The target was a secretion system C-terminal sorting domain-containing protein from Chryseobacterium.

Target sequence: MKNLTTIFILLFLSLFSTSFTDHQNQWENEITECGLRMKFVKLRKTQEFEVPCKSQTKKFVIDYQLNNETVKLNFYNKSKKLIQSAELSGISKKEVSLDYSGSFVVQISSKGGTGSVVIRTN

Starting nanobody, numbered sequentially like the target: EVQLVESGGGLVQAGGSLRLSCAASGRTSSTNTMGWFRQAPGKERTFVARIELSDGSTYYADSVKGRFTISRDNAKNTVYLQMNSLKPEDTAIYYCAAVAPRGKWDFDIYWGQGTQVTVSS

Modelled complex:
Amino acid sequence: MKNLTTIFILLFLSLFSTSFTDHQNQWENEITECGLRMKFVKLRKTQEFEVPCKSQTKKFVIDYQLNNETVKLNFYNKSKKLIQSAELSGISKKEVSLDYSGSFVVQISSKGGTGSVVIRTN
Amino acid sequence: EVQLVESGGGLVQAGGSLRLSCAASGRTSSTNTMGWFRQAPGKERTFVARIELSDGSTYYADSVKGRFTISRDNAKNTVYLQMNSLKPEDTAIYYCAAVAPRGKWDFDIYWGQGTQVTVSS
Repeated sequence: MKNLTTIFILLFLSLFSTSFTDHQNQWENEITECGLRMKFVKLRKTQEFEVPCKSQTKKFVIDYQLNNETVKLNFYNKSKKLIQSAELSGISKKEVSLDYSGSFVVQISSKGGTGSVVIRTN
Repeated sequence: EVQLVESGGGLVQAGGSLRLSCAASGRTSSTNTMGWFRQAPGKERTFVARIELSDGSTYYADSVKGRFTISRDNAKNTVYLQMNSLKPEDTAIYYCAAVAPRGKWDFDIYWGQGTQVTVSS
């Protein structure tokens, strides 16, 4: 059931975004061009997302609204080399620079973080 | 638009206490969270504490747990930060913030102008 729903959303990737909802784990995400939007409750499993990005920009903003549990983000290039990381808690908007242009992978992990994290360009 | 005015900052000796206040005005009806951040010289602004206006839930940075308490007036337009057992490391400009959701994935943060807290050894 989850796999069929995920495949269906991916088939509409040409419509500018891909989204996923997991009601049992209370997880939602949307993958956009150079962006990723996530909502979750009690995040304990590490998740990874490939984010397509044709832009030359290396500057991103992370918008986050979290409880007091730390949420970690790791950014990897396609060769799985770490290019940047961030630790997030509370509520803020934070600029981050990636020393890399092109598509990237975002890994997100926590010991029970709840809330939202949005990665976007300006 | 939400306007925030902080007060209560000052100079205090280590081990002392201060109480900060933040009064909100303007279009406060969409605001769902208020909180405090601080910025020490040469450092980024960091989270201190927040309170959810709907249910009163509170959250604290690890560095202030057990020493600081955030609370709100029943009139619901003022929040307070009680700061006890102050340390020189707490020296910073303290900013009040109010958060208003804007759609599913975004929000606006409104900031006060800040109030200086200086903790002498």

All structures and binding outcomes here were computational predictions, and none was measured.

## Mutant 1: F107V

The starting nanobody served as the first reference. Its CDR3 residue F107 lay against target D63, Y64, Q65, I91 and K93, with a backbone hydrogen bond to K93. F107V was predicted to diminish binding sharply, and no reliable pose emerged. Valine was probably too short to span this patch of strands.

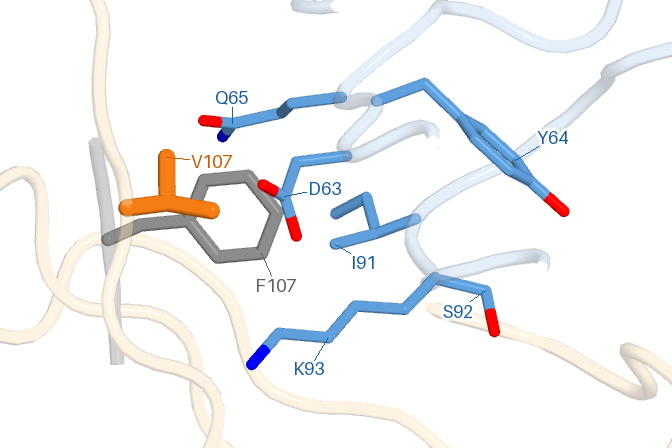
F107V near target D63, Y64, Q65, I91 and K93, with the old side chain gray, the new one orange and target residues blue. Only one of the repeated predictions is pictured each time, with dashes for its possible hydrogen bonds; some don't hold up in repeat predictions, and the text doesn't count them.

## Mutant 2: R50L+D106N

In CDR2, R50 hydrogen-bonded to the backbone of target L66 and touched I91. In CDR3, D106 formed a salt bridge with target K93 but sat near the like-charged D63. The mutant came out far behind in the prediction, without a credible pose. Leucine could not supply the side-chain hydrogen bond, nor asparagine the salt bridge, and either loss may have mattered.

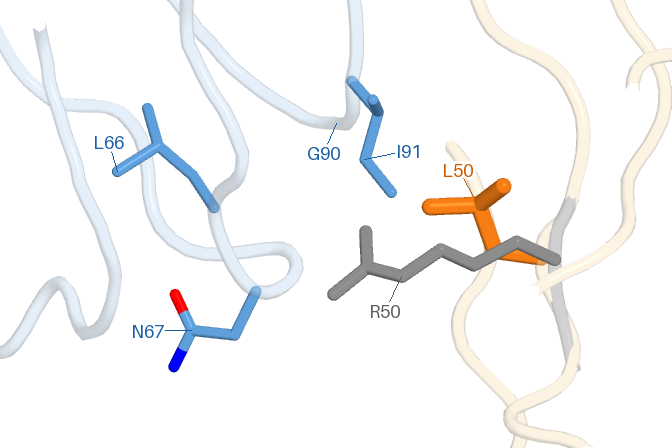
R50L overlaid on the reference pose, beside target L66, N67, G90 and I91.

## Mutant 3: R50H+V99R+F107A+I109N

Binder R50, V99 and F107 all rested on target I91, while binder I109 grazed I91 and S92. These replacements were predicted to destabilize the complex severely, leaving its geometry uncertain. Shrinking F107 had been costly by itself, and added polarity around the hydrophobic I91 may have compounded the loss.

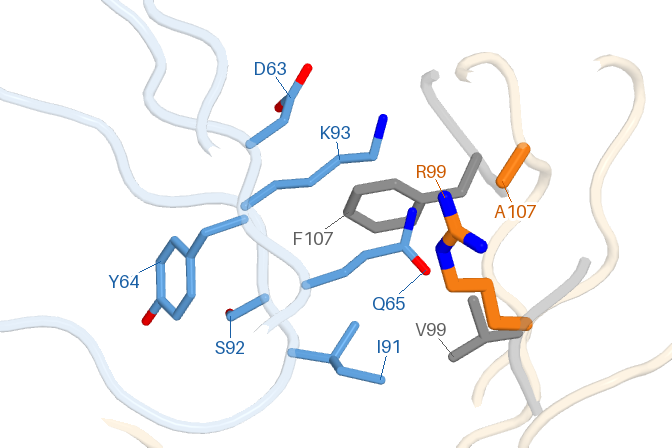
F107A and V99R overlaid on the reference pose, near target Y64, Q65, I91 and K93.

## Mutant 4: R50K+K104Y+W105L+F107H

Alongside binder R50 and F107, this mutant altered two more CDR3 residues. K104 made a salt bridge with target E28 and a backbone hydrogen bond to K39, and W105 covered target E28, R37, M38, K39 and V118. The combination was predicted to be highly damaging. No dependable pose remained, possibly because both large aromatic side chains had been reduced at once.

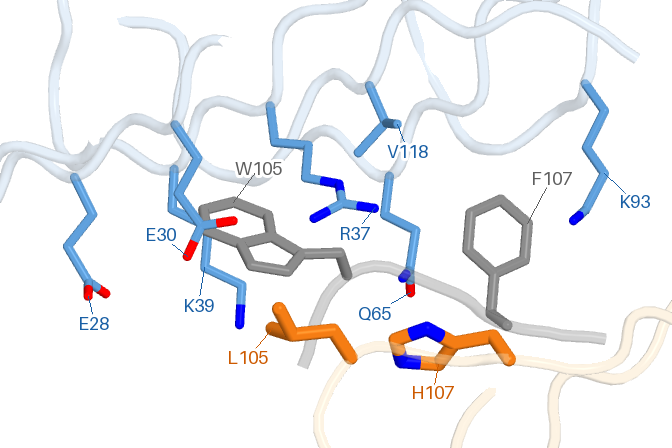
F107H and W105L overlaid on the reference pose, with target E28, R37, K39, Q65 and K93.

## Mutant 5: Y59E+D106K

Y59, in CDR2, leaned on target N67, and binder D106 paired with target K93. The prediction put this mutant far behind, with no trustworthy placement. Glutamate removed a flat packing surface and lysine could have repelled K93, but the two effects were not separated.

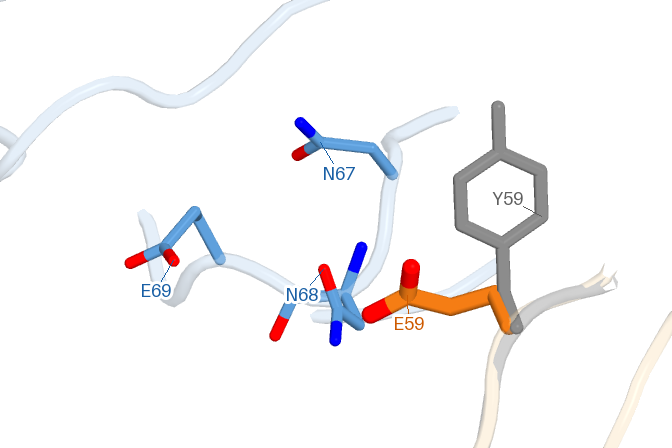
Y59E overlaid on the reference pose, next to target N67, N68 and E69.

## Mutant 6: V99F+K104P+W105P+I109F

Binder V99 and I109 bordered target I91, while binder K104 and W105 engaged the target's E28 and K39 region. Binding was predicted to diminish greatly, and the pose was unresolved. Consecutive prolines, which are rigid and lack backbone NH groups, may have distorted CDR3 as well as removing the tryptophan's broad surface.

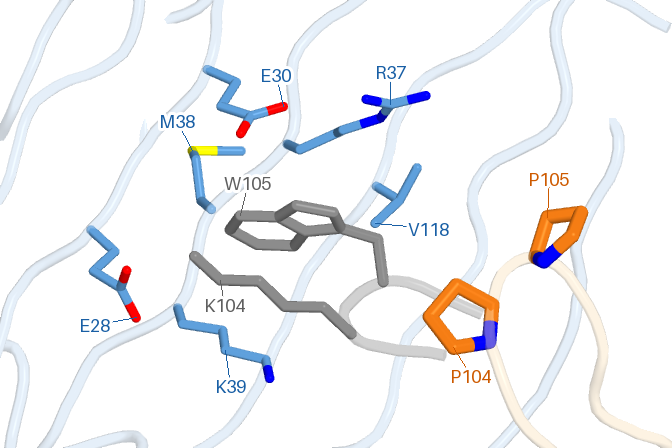
W105P and K104P overlaid on the reference pose, near target E28, R37, M38, K39 and V118.

## Mutant 7: R50K+W105L

Binder R50 reached the backbone of target L66, and binder W105 lay across target R37, M38 and K39. The pair was predicted to destabilize the complex heavily and gave no convincing pose. Keeping the charge at 50 and a hydrophobic residue at 105 was not enough, which suggested that shape mattered at one or both.

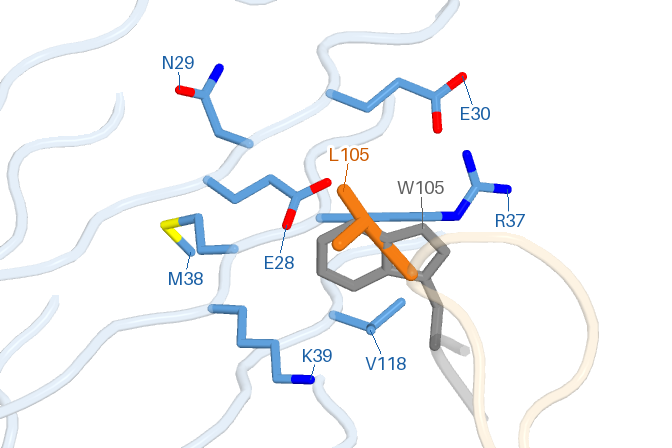
W105L among target E28, E30, R37, M38, K39 and V118.

## Mutant 8: T33H+R50W+K104R+D106N

T33, in CDR1, touched target I91, while binder R50, K104 and D106 made polar links to target L66, E28 and K93, respectively. This mutant came out behind in the prediction.

Binder H33 and W50 both met target I91, but the L66 hydrogen bond was gone. Binder R104 kept the lysine's bonds while approaching the positive target K39, and binder N106 only brushed target Q65, losing the salt bridge. Together, the lost links and added repulsion plausibly explained the decline.

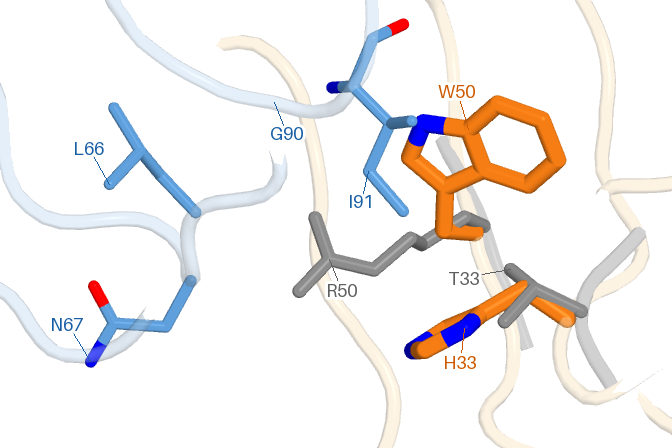
R50W and T33H beside target L66, N67, G90 and I91.

## Mutant 9: R50Y

Binder R50, which bonded to the target's L66 backbone and touched I91, was replaced alone. R50Y was predicted to boost binding and became the reference. Tyrosine preserved the hydrogen bond and packed against target L66, G90 and I91. Its ring probably suited this largely nonpolar spot better than a charged group, while its hydroxyl could still satisfy the backbone.

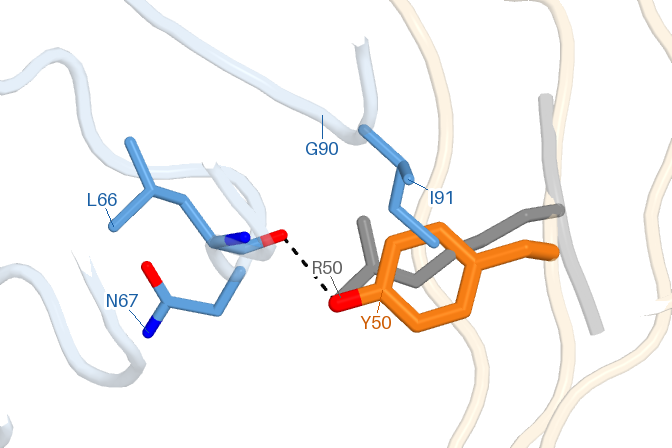
R50Y with target L66, N67, G90 and I91.

## Mutant 10: T33D+Y50F+Y59G+V99P

In the new reference, binder T33 skimmed target I91, binder V99 rested on it, binder Y50 bonded to target L66, and binder Y59 contacted target N67 and N68. The replacements were predicted to be very damaging, and no firm pose was found. Possible causes included a charge beside I91, the missing hydroxyl at 50 and the missing ring at 59.

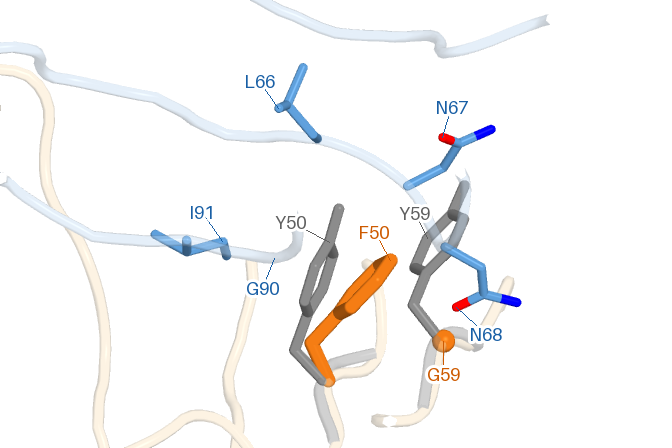
Y50F and Y59G overlaid on the reference pose, near target L66, N67, N68 and I91.

## Mutant 11: Y59W+V99P+D106L+F107L

Binder Y59 sat against target N67 and N68, binder V99 against target I91, and binder D106 and F107 around target K93. The mutant was predicted to diminish binding.

The nanobody also adopted a different pose. Its W59 met target I7 and L11, and its P99 and L107 met target F12 and F16. Binder L106 lay on target D63, Q65 and V118, and L107 made a backbone hydrogen bond to Q65. The more hydrophobic loop may have favored the target's greasy N-terminal stretch over the original site.

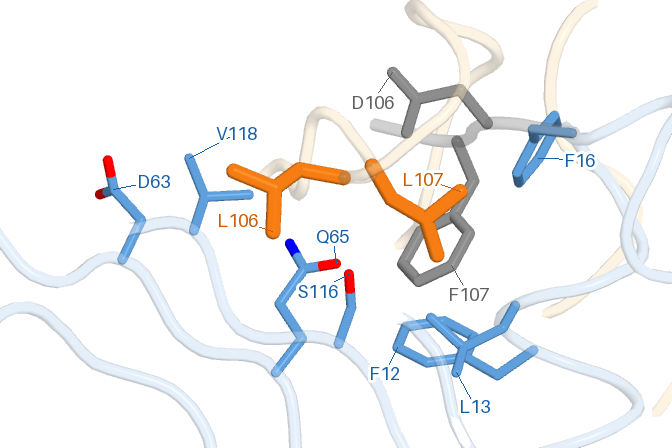
F107L and D106L near target F12, F16, D63, Q65 and V118, with the old binder overlaid on the new pose.

## Mutant 12: P101S+G103S+K104I+W105F

In CDR3, P101 and G103 had no consistent target contact. Binder K104 paired with target E28, and binder W105 spread over target E28, E30, R37, M38, K39 and V118. The complex was predicted to be strongly destabilized, with no well-defined pose. The serines may have altered the loop's shape, isoleucine offered E28 no polar partner, and phenylalanine had less surface than tryptophan.

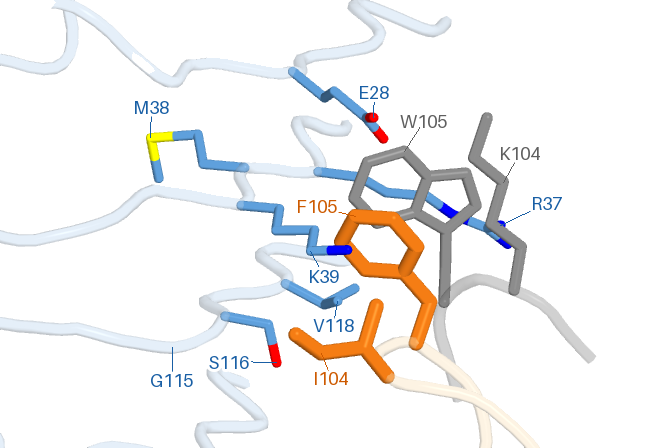
W105F and K104I with target E28, R37, M38, K39 and V118.

## Mutant 13: Y59H+K104Y+W105F+D106H

Binder Y59 contacted target N67 and N68, and the binder's K104, W105 and D106 stretched from target E28 to K93. This mutant fell far behind in the prediction and could not be placed reliably. Like every other mutant lacking W105, it lost its pose, although removing both salt bridges could also have contributed.

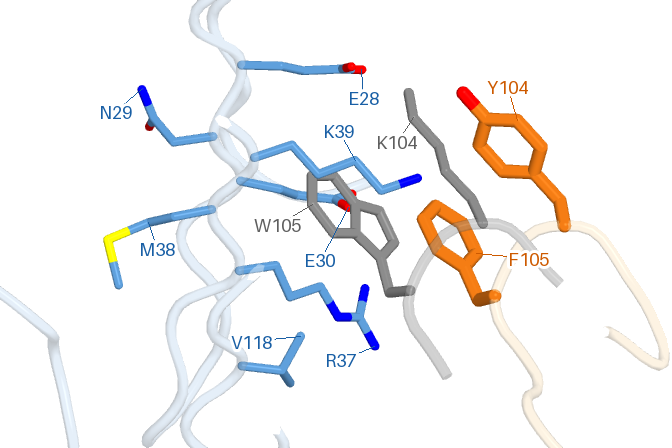
W105F and K104Y overlaid on the reference pose, near target E28, E30, R37, K39 and V118.

## Mutant 14: T33V+Y59F

Binder T33 lightly touched target I91, and binder Y59 lay on target N67 and N68. The pair was predicted to be advantageous, and this mutant became the reference. V33 still only grazed I91, and F59 kept N67 but not N68. The contacts did not explain the gain, though shedding two hydroxyls may have made these side chains easier to bury.

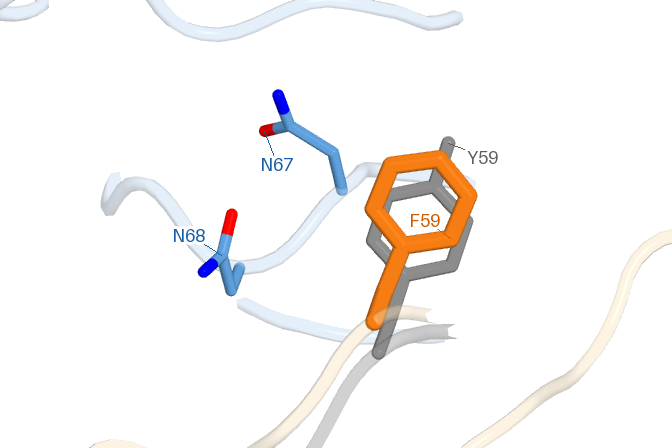
Y59F beside target N67 and N68.

## Mutant 15: V33F+Y50N+S57K+K104Y

Binder V33 skimmed target I91, and binder Y50 bonded to target L66 and packed against L66 and I91. S57, in CDR2, had no stable contact, while binder K104 formed its salt bridge with target E28. The mutant was predicted to stabilize the complex and became the reference.

Binder F33 now packed against target N67 and I91, whereas N50 lost the hydrogen bond and only brushed L66, G90 and I91. Binder K57 made no lasting contact. Binder Y104 hydrogen-bonded to target E28, lay against E28 and K39, and retained the backbone bond to K39. Elsewhere, binder F47 gained target S89, binder F59 gained target L66 and E69, and binder F37 lost target I91. The larger ring at 33 may have compensated for the smaller residue at 50, but no replacement could be credited individually.

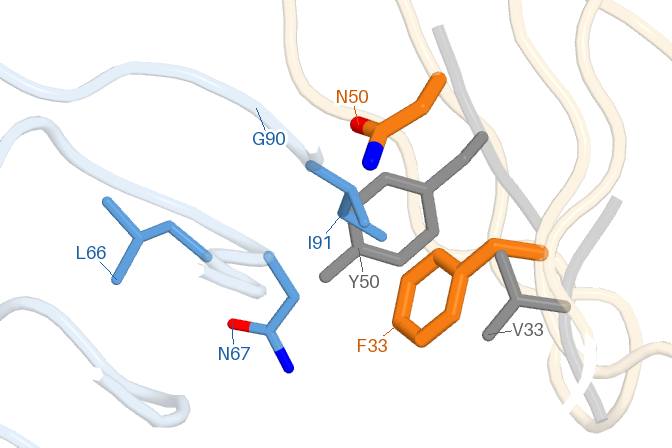
Y50N and V33F with target L66, N67, G90 and I91.

## What the predictions favored

Mutant 15 was the best design, carrying T33F+R50N+S57K+Y59F+K104Y relative to the start. It came out far ahead of the starting nanobody in the prediction, with a confidently modelled interface.

Final sequence: EVQLVESGGGLVQAGGSLRLSCAASGRTSSTNFMGWFRQAPGKERTFVANIELSDGKTFYADSVKGRFTISRDNAKNTVYLQMNSLKPEDTAIYYCAAVAPRGYWDFDIYWGQGTQVTVSS

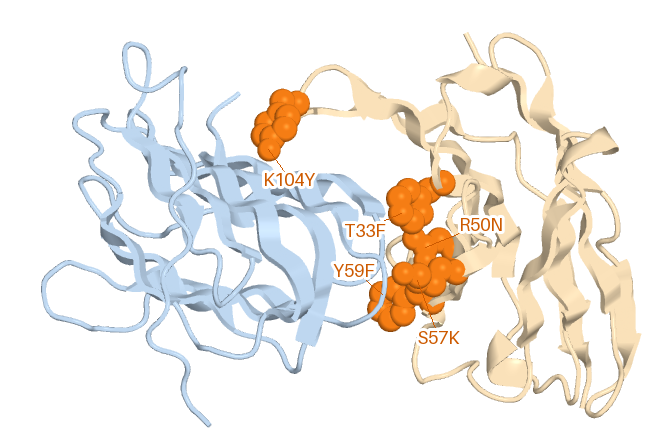
The final complex, with the target pale blue, the binder pale orange and side chains that differ from the start as orange spheres.

The predictions favored two large aromatic anchors in CDR3: W105 over the target's E28, E30, R37 to K39 and V118, and F107 over its D63 to Q65 and I91 to K93. The evidence was most direct for F107, since W105 was never replaced alone. Every improved design also kept binder D106 paired with target K93. At binder 104, lysine and tyrosine both offered target E28 a polar partner while keeping the backbone bond to K39.

Around target I91 and L66 to E69, the models favored mostly nonpolar packing from binder F33, F59, V99 and framework F47. Tyrosine beat arginine at binder 50, but its hydrogen bond was dispensable in the final combination, which had a ring at 33.

The predictions argued against shrinking either anchor. Less directly, since these changes came in combinations, they also disfavored new prolines in CDR3, loss of the negative charge at 106, loss of the ring at 59, and charges at binder 33 or 99 beside target I91.